Researcher: The target is an alpha-amylase/branching enzyme C-terminal all beta domain-containing protein from Mesangiospermae, possibly just one domain: MQQFDQAMQHVEAKYGFMTSEHQYVSRKDEGERVIVFERGNLVFVFNFHWHESYCGYRVGCSKPGKYKIVLDSDDLLFGGFNRLNHDVEFFSAEGWYDNRPRSLLVYAPNRTAVVYALVEDEPKATGNLQLTENVKNC

The starting binder is a nanobody: EVQLVESGGGLVQPGGSLRLSCAASGYSLLFYFMSWVRQAPGKGLEWIGRIMPEGDTDYNPSLKSLVTISRDNSKNTLYLQMNSLRAEDTATYYCARSSFFTDEPDYWGQGTTVTVSS

Predicted structure:
Amino acid sequence: MQQFDQAMQHVEAKYGFMTSEHQYVSRKDEGERVIVFERGNLVFVFNFHWHESYCGYRVGCSKPGKYKIVLDSDDLLFGGFNRLNHDVEFFSAEGWYDNRPRSLLVYAPNRTAVVYALVEDEPKATGNLQLTENVKNC
Amino acid sequence: EVQLVESGGGLVQPGGSLRLSCAASGYSLLFYFMSWVRQAPGKGLEWIGRIMPEGDTDYNPSLKSLVTISRDNSKNTLYLQMNSLRAEDTATYYCARSSFFTDEPDYWGQGTTVTVSS
Repeated sequence: MQQFDQAMQHVEAKYGFMTSEHQYVSRKDEGERVIVFERGNLVFVFNFHWHESYCGYRVGCSKPGKYKIVLDSDDLLFGGFNRLNHDVEFFSAEGWYDNRPRSLLVYAPNRTAVVYALVEDEPKATGNLQLTENVKNC
Repeated sequence: EVQLVESGGGLVQPGGSLRLSCAASGYSLLFYFMSWVRQAPGKGLEWIGRIMPEGDTDYNPSLKSLVTISRDNSKNTLYLQMNSLRAEDTATYYCARSSFFTDEPDYWGQGTTVTVSS
């Protein structure tokens, strides 16, 4: 998929994730076939399962604030099924999860890579996990 | 455009070591499983191992003690370190990218040839 490869290079140009010196792998689950890791202010969510999609899937992150999808292999432009709405705003919730100070509640469709970026840092924000349209519509 | 270019092959004596490189361009290798595969003259393809997006590696059990796969994200480059080389390790070595949607290789390099002889 050359269009997806071009899109990821655009995200790299903006966020510099290939040159980040630090990576934190918060989840690697062989049964679920899910890998979650962070580089900079990005959260990478991979679901390699051939048929299982995970609705209401909790993923750890580092910062309080607003996260949004910035890359999605499931986009129609890339030959996916367009199961995720990119206008959805994710506010990271207080509370430790997967050894990370905060977390997001996402939909992880089968055979996808999705990248969430911190787009608005709110250092003193408090809040609980909230269902977003991406999770409600699973 | 996606391109994979292997380098570092050549003639080496038995017991020697060699590091192969695979320079990727047109995409970020962070997003894909990247593999090393080899083909000895007159033989089929033999899978060596892979590196996953988060950096973990997985190896052919028969080769595990002899090889190490690594990458340098800043150079978008994959490496294969080979030690204690034997004549039977003579082969063309390829790097490959697995298709994101089908689990099959979608891009291959041209290969680099390693010859192990006295």

How does it sit?

Modeller: All structures and outcomes here are computed predictions, with no binding measured. Numbering runs sequentially along each chain, not by an antibody scheme. In CDR1, binder Leu30 and Phe31 cover a hydrophobic target patch around Phe17 and Phe44. In CDR2, Pro53 meets target Phe37, Phe46 and Phe48, while Glu54 and Asp56 pair with target Lys28. Binder Tyr27, Tyr32 and Arg97 gather around Asp5 on a target helix.

Researcher: Binder Tyr32 hydrogen-bonds to target Asp5 and touches Met8. Determine whether binding rises after Tyr32→Asp.

Modeller: No, predicted binding falls sharply, and no reliable pose emerges. The new carboxylate probably repels target Asp5.

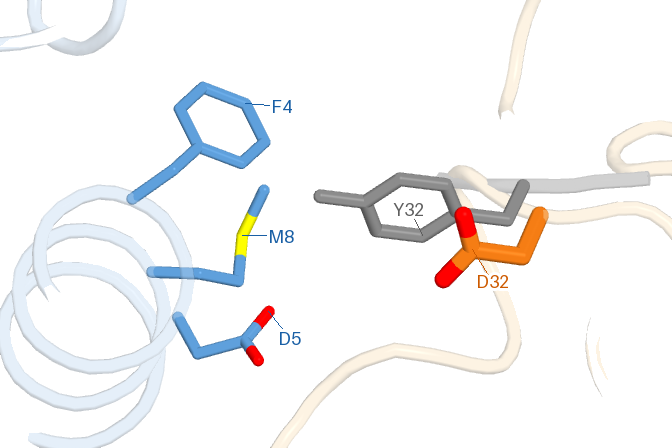
Tyr32→Asp near target Phe4, Asp5 and Met8, with the old side chain gray, the new orange and target residues blue. Each close-up shows one of several predicted models, with close polar atoms joined by dashes; the description keeps to bonds found in a majority of the models.

Researcher: Binder Pro53 meets those three phenylalanines, and Phe100 in CDR3 touches target Thr112 and Ala113. Is Pro53→Lys/Phe100→Tyr expected to enhance or reduce affinity?

Modeller: It is expected to reduce it greatly. The binder's placement becomes uncertain. Burying lysine among aromatic rings may be costly, though neither edit is isolated.

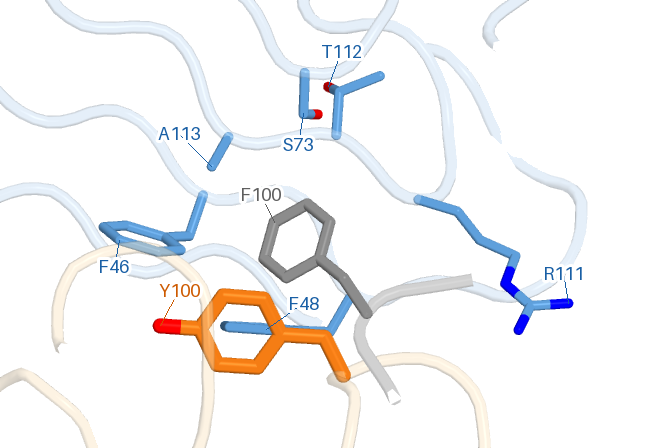
Phe100→Tyr, overlaid on the reference pose, near target Phe48, Thr112 and Ala113.

Researcher: Binder Glu54 pairs with target Lys28, touches Val25, Ile35 and Phe37, and makes a backbone hydrogen bond to Gln23. Does Glu54→Asp strengthen binding?

Modeller: Yes, predicted binding strengthens, and this mutant becomes the reference, the design that receives subsequent edits. Aspartate keeps all those contacts except target Val25. A shorter side chain may fit more easily here.

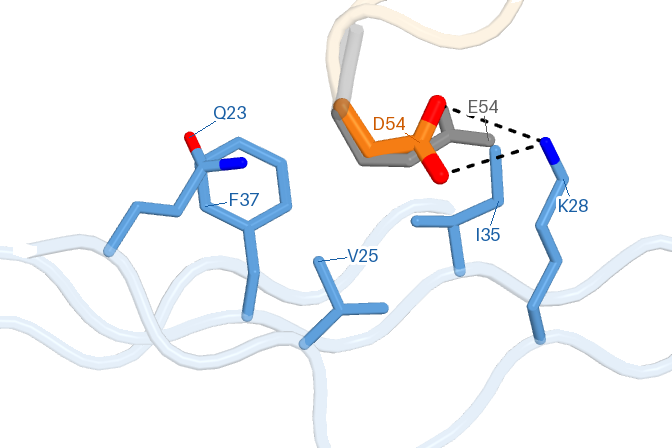
Glu54→Asp beside target Gln23, Lys28, Ile35 and Phe37.

Researcher: Binder Tyr27 in CDR1 rests against target Asp5. Determine whether binding rises after Tyr27→Lys.

Modeller: No, modelled binding drops steeply, with no dependable pose. The ring's packing apparently offers something that an opposite charge cannot replace.

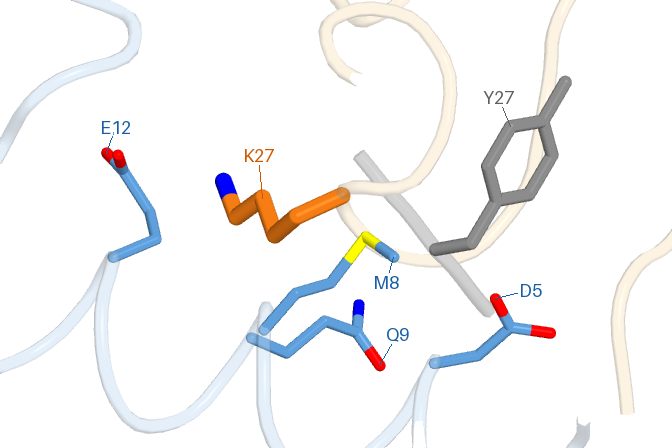
Tyr27→Lys, overlaid on the reference pose, near target Asp5, Gln9 and Glu12.

Researcher: Binder Gly26 grazes target Asp5 and Gln9, while Asp56 pairs with target Lys28. Is Gly26→Lys/Asp56→Leu expected to enhance or reduce affinity?

Modeller: A large reduction is expected, and the pose is unresolved. Leucine cannot keep the salt bridge, and replacing glycine may strain CDR1. Either could be responsible.

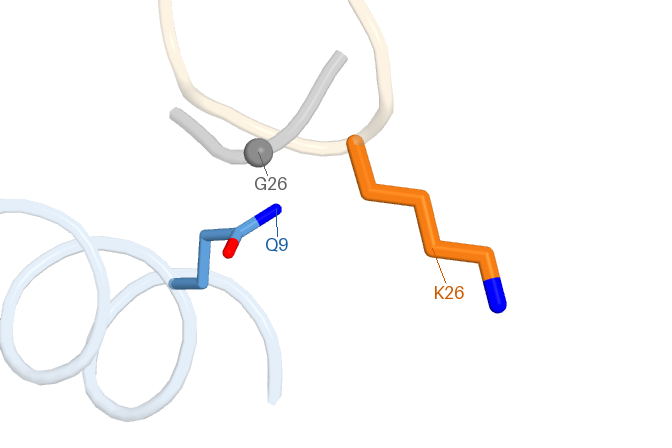
Gly26→Lys, overlaid on the reference pose, near target Gln9.

Researcher: In the reference, binder Tyr32 touches target Met1 and Met8 and hydrogen-bonds to Asp5. Does Tyr32→Arg strengthen binding?

Modeller: No, predicted binding gets much weaker. Arginine forms a salt bridge with target Asp5 but loses both methionines, and binder Leu30 loses target Phe37 and Phe44. Both charges fare badly here, suggesting that aromatic packing matters.

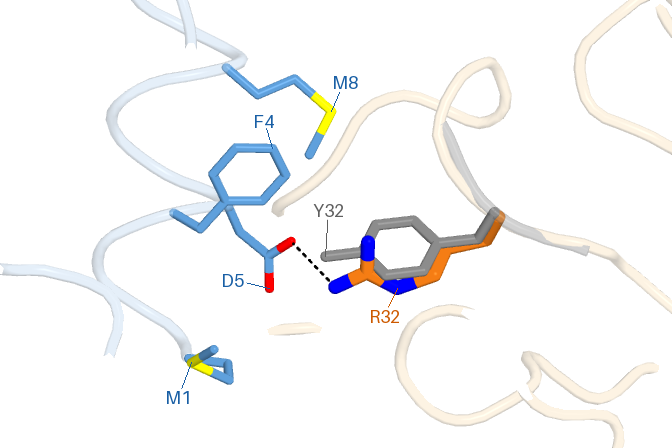
Tyr32→Arg beside target Met1, Asp5 and Met8.

Researcher: Binder Tyr27 touches target Asp5, and Leu30 nestles among target Phe17, Met18, Phe37, Arg39 and Phe44. Determine whether binding rises after Tyr27→Lys/Leu30→Val.

Modeller: No, computed binding falls heavily, without a trustworthy pose. Valine may be too short, but Tyr27→Lys is already damaging alone, so valine's effect is unknown.

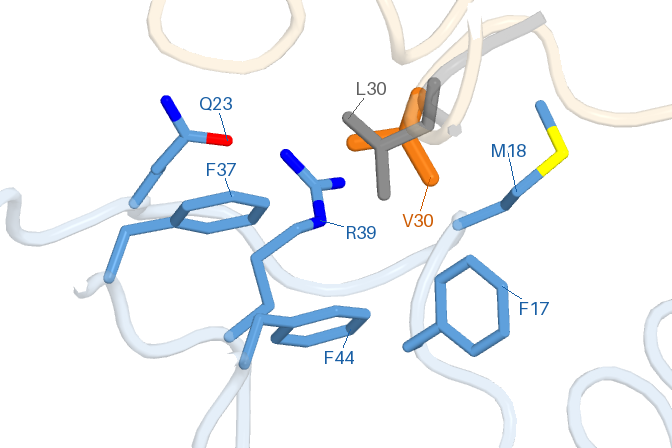
Leu30→Val among target Phe17, Met18, Phe37 and Phe44.

Researcher: Binder Gly26 only brushes target Asp5 and Gln9. Is Gly26→Glu expected to enhance or reduce affinity?

Modeller: It is expected to reduce it severely, despite a new backbone hydrogen bond to target Gln9. The contacts don't explain this; the loop may need glycine's flexibility.

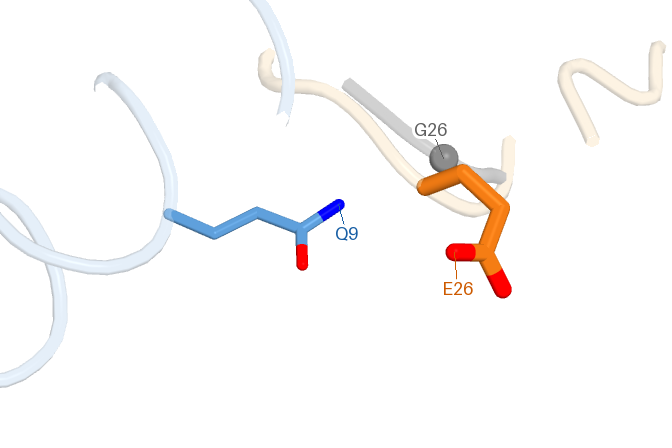
Gly26→Glu beside target Gln9.

Researcher: Binder Leu30 fills its hydrophobic patch, and Phe31 contacts target Met8, Phe17, Phe44, Phe46, Leu71 and Val115. Does Leu30→Tyr/Phe31→Tyr strengthen binding?

Modeller: No, it is predicted to be far weaker, and the binder cannot be placed reliably. The patch probably accommodates extra bulk and hydroxyl groups poorly.

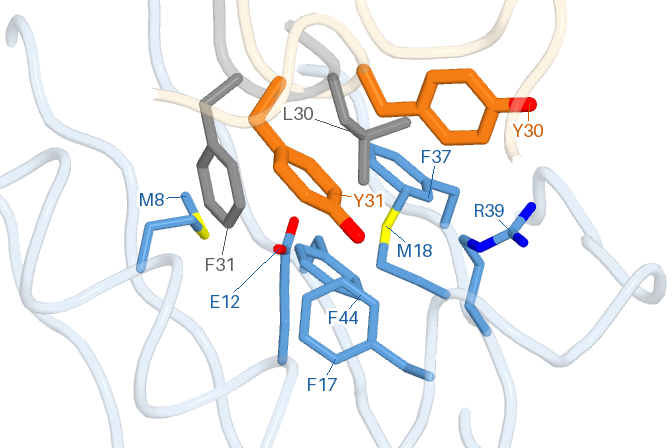
Leu30→Tyr/Phe31→Tyr among target Met8, Phe17, Phe37 and Phe44.

Researcher: Binder Leu29 skims target Met18, while Asp54 contacts target Gln23, Lys28, Ile35 and Phe37. Determine whether binding rises after Leu29→Met/Asp54→Gly.

Modeller: Yes, predicted binding rises, and both edits enter the reference. Binder Met29 still only skims target Met18, and Gly54 keeps just the backbone bond to target Gln23. Framework Ser74 gains a backbone-to-backbone hydrogen bond with target Met18 and touches Thr19. Glycine may let the binder settle differently, but neither edit can take sole credit.

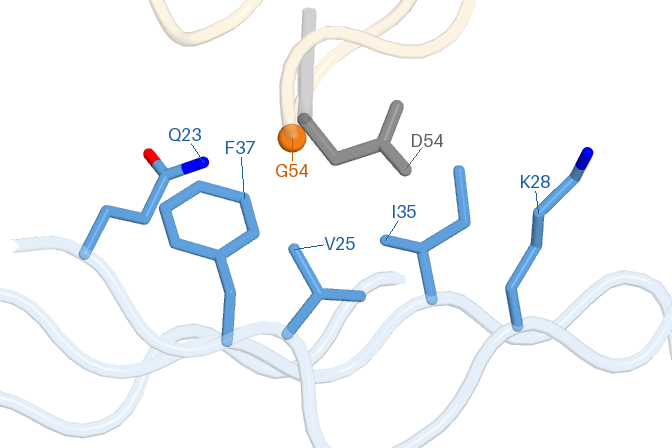
Asp54→Gly beside target Gln23, Lys28, Ile35 and Phe37.

Researcher: In CDR3, binder Asp106 has no lasting target contact, and Tyr107 grazes target Gln2. Is Asp106→Phe/Tyr107→Phe expected to enhance or reduce affinity?

Modeller: It is expected to reduce it greatly. Neither new ring engages the target steadily. Contacts appear elsewhere, including a salt bridge from binder Asp103 to target Arg33, but binder Tyr27 loses target Asp5, and Ser28 loses target Phe17 and Met18. A reshaped CDR3 may displace CDR1.

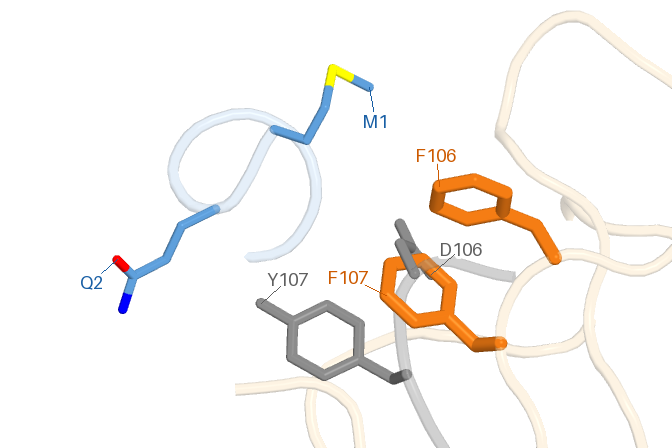
Asp106→Phe/Tyr107→Phe with target Met1 and Gln2.

Researcher: Binder Phe31 sits in the pocket that includes target Phe17, Phe46, Leu71 and Val115. Does Phe31→Tyr alone strengthen binding?

Modeller: No, modelled binding gets much weaker. Tyrosine trades those target residues for Glu12, Phe37 and a hydrogen bond to Arg39, while binder Ser28 loses its packing. The hydroxyl probably draws the ring out toward polar partners.

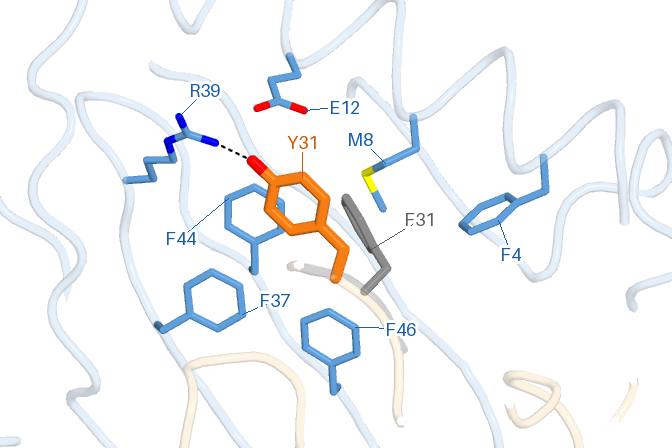
Phe31→Tyr among target Met8, Glu12, Arg39 and Phe44.

Researcher: Binder Tyr107 lightly contacts target Gln2. Determine whether binding rises after Tyr107→Phe alone.

Modeller: No, predicted binding stays about flat, so the reference keeps tyrosine. The new ring has no stable contact, though binder Phe101 gains target Met1. The hydroxyl seems dispensable, which points to Asp106→Phe, alone or in combination, for the earlier pair's loss.

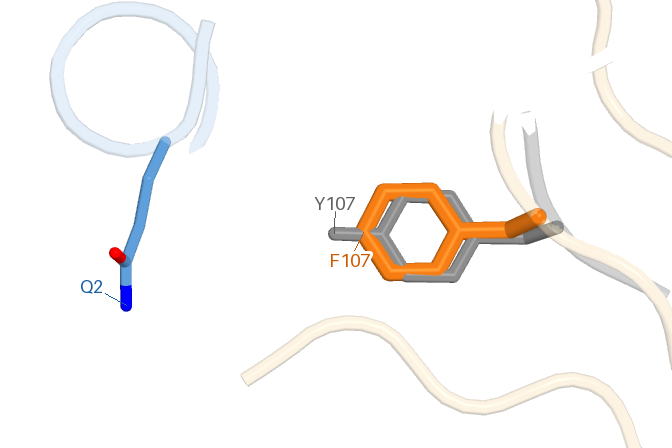
Tyr107→Phe beside target Gln2.

Researcher: Binder Phe100 now lies against target Phe48, Thr112 and Ala113. Is Phe100→Leu expected to enhance or reduce affinity?

Modeller: It is expected to enhance it, and the edit joins the reference. Leucine turns to target Met1 and Phe4, while binder Phe101 takes over the vacated surface. The smaller hydrophobic residue apparently lets CDR3 cover both patches.

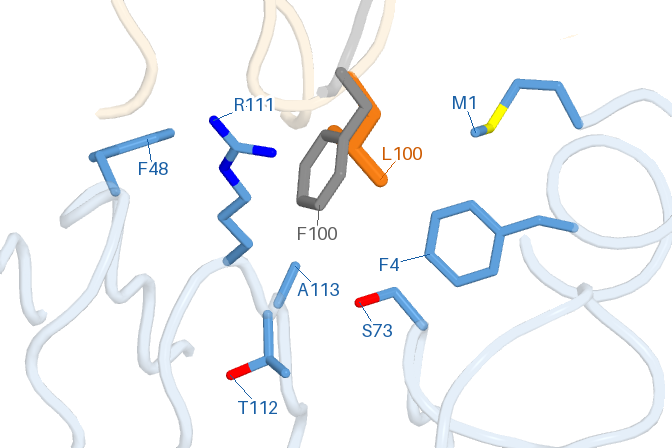
Phe100→Leu with target Met1, Phe4, Phe48, Thr112 and Ala113.

Researcher: Binder Pro53 now rests on target Phe46 and Phe48. Does Pro53→Ile strengthen binding?

Modeller: No, computed binding is far weaker. Isoleucine keeps both contacts and binder Phe31 gains target Phe4, so the contacts don't account for it. Proline's rigid ring may hold CDR2 in shape.

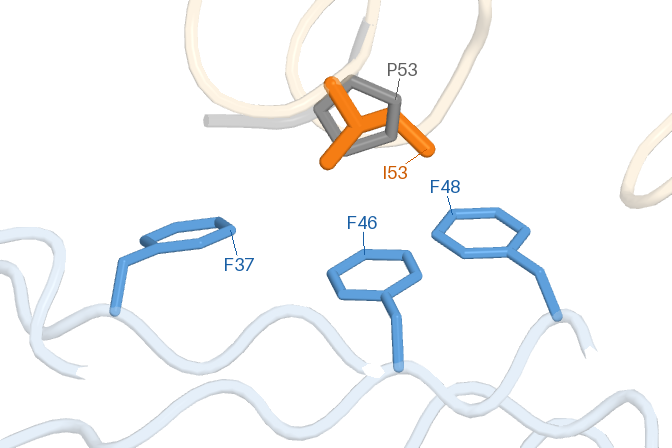
Pro53→Ile beside target Phe37, Phe46 and Phe48.

Researcher: Take the same proline, against target Phe46 and Phe48. Determine whether binding rises after Pro53→Phe.

Modeller: No, predicted binding falls sharply. The ring adds target Ile35, and binder Phe31 gains target Phe4, but binder Leu30 and Asn73 lose target Arg39. Its bulk may shift the neighboring interface.

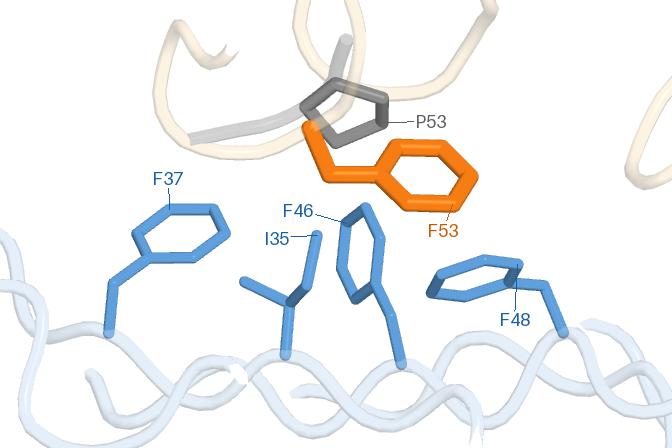
Pro53→Phe beside target Ile35, Phe46 and Phe48.

Researcher: Binder Arg97 in CDR3 forms a salt bridge with target Asp5, while binder Asp106 has no steady target partner. Is Arg97→Ile/Asp106→Ala expected to enhance or reduce affinity?

Modeller: A large reduction is expected. Neither new residue holds the target. Binder Tyr32 and Tyr107 gain target Met1, but binder Tyr27 and Ser28 lose contacts. The missing salt bridge is a plausible cause, though both mutants replacing Asp106 loosen CDR1 alike.

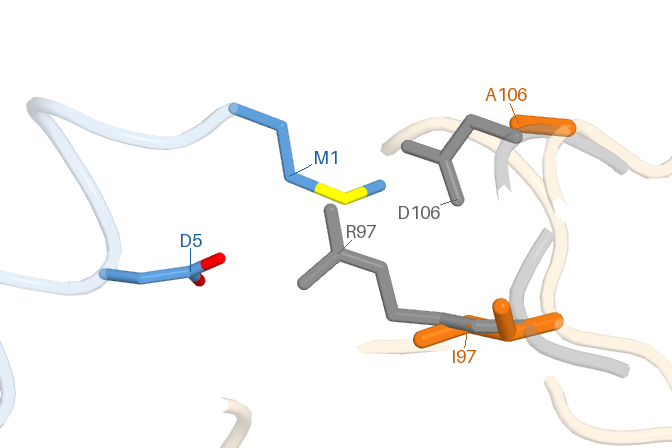
Arg97→Ile/Asp106→Ala with target Met1 and Asp5.

Researcher: The reference still has Pro53 against target Phe46 and Phe48. Does Pro53→Val strengthen binding?

Modeller: No, predicted binding weakens, though less than with isoleucine or phenylalanine. Valine keeps both contacts and adds target Phe37. It probably approximates proline's size without supplying its backbone constraint.

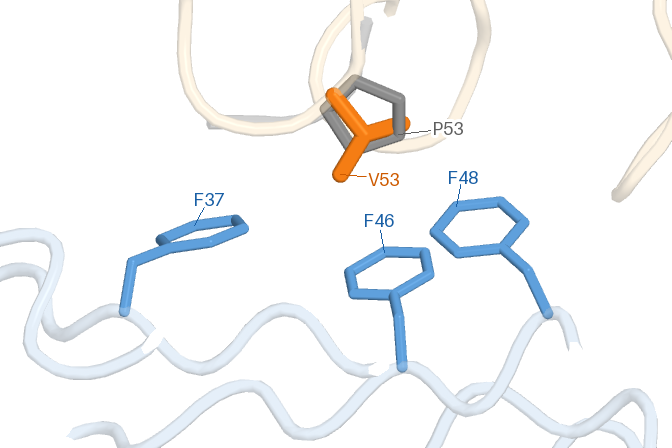
Pro53→Val beside target Phe37, Phe46 and Phe48.

Researcher: Which design ranks highest overall?

Modeller: The one carrying Leu29→Met/Glu54→Gly/Phe100→Leu relative to the start. It is predicted to bind far better, with a confidently modelled interface: EVQLVESGGGLVQPGGSLRLSCAASGYSMLFYFMSWVRQAPGKGLEWIGRIMPGGDTDYNPSLKSLVTISRDNSKNTLYLQMNSLRAEDTATYYCARSSLFTDEPDYWGQGTTVTVSS

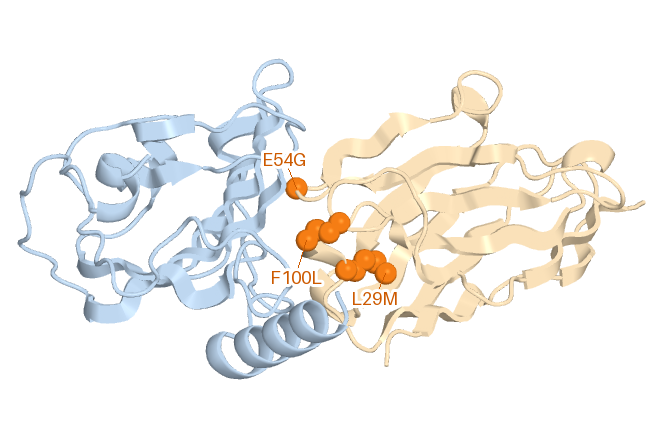
The final complex, with the target pale blue, the binder pale orange and side chains differing from the start as orange spheres.

Researcher: What does this target want from a binder?

Modeller: The predictions favor nonpolar side chains in the patch around target Phe17 and Phe44, supplied by binder Leu30 and Phe31. Around target Asp5, they favor the binder's aromatic Tyr27, hydrogen-bonding Tyr32 and positive Arg97. CDR2 does best with compact, rigid Pro53 against target Phe46 and Phe48, and a small residue at 54 that preserves the backbone bond to target Gln23, while binder Asp56 pairs with target Lys28. In CDR3, they favor Leu100 on target Met1 and Phe4, with binder Phe101 covering target Phe48 and the strand around Thr112.

They disfavor a hydroxyl on binder Phe31, charged replacements for Gly26, Tyr27 or Tyr32, and swapping out Pro53. Binder Asp106 is probably best kept too, even without a steady target contact.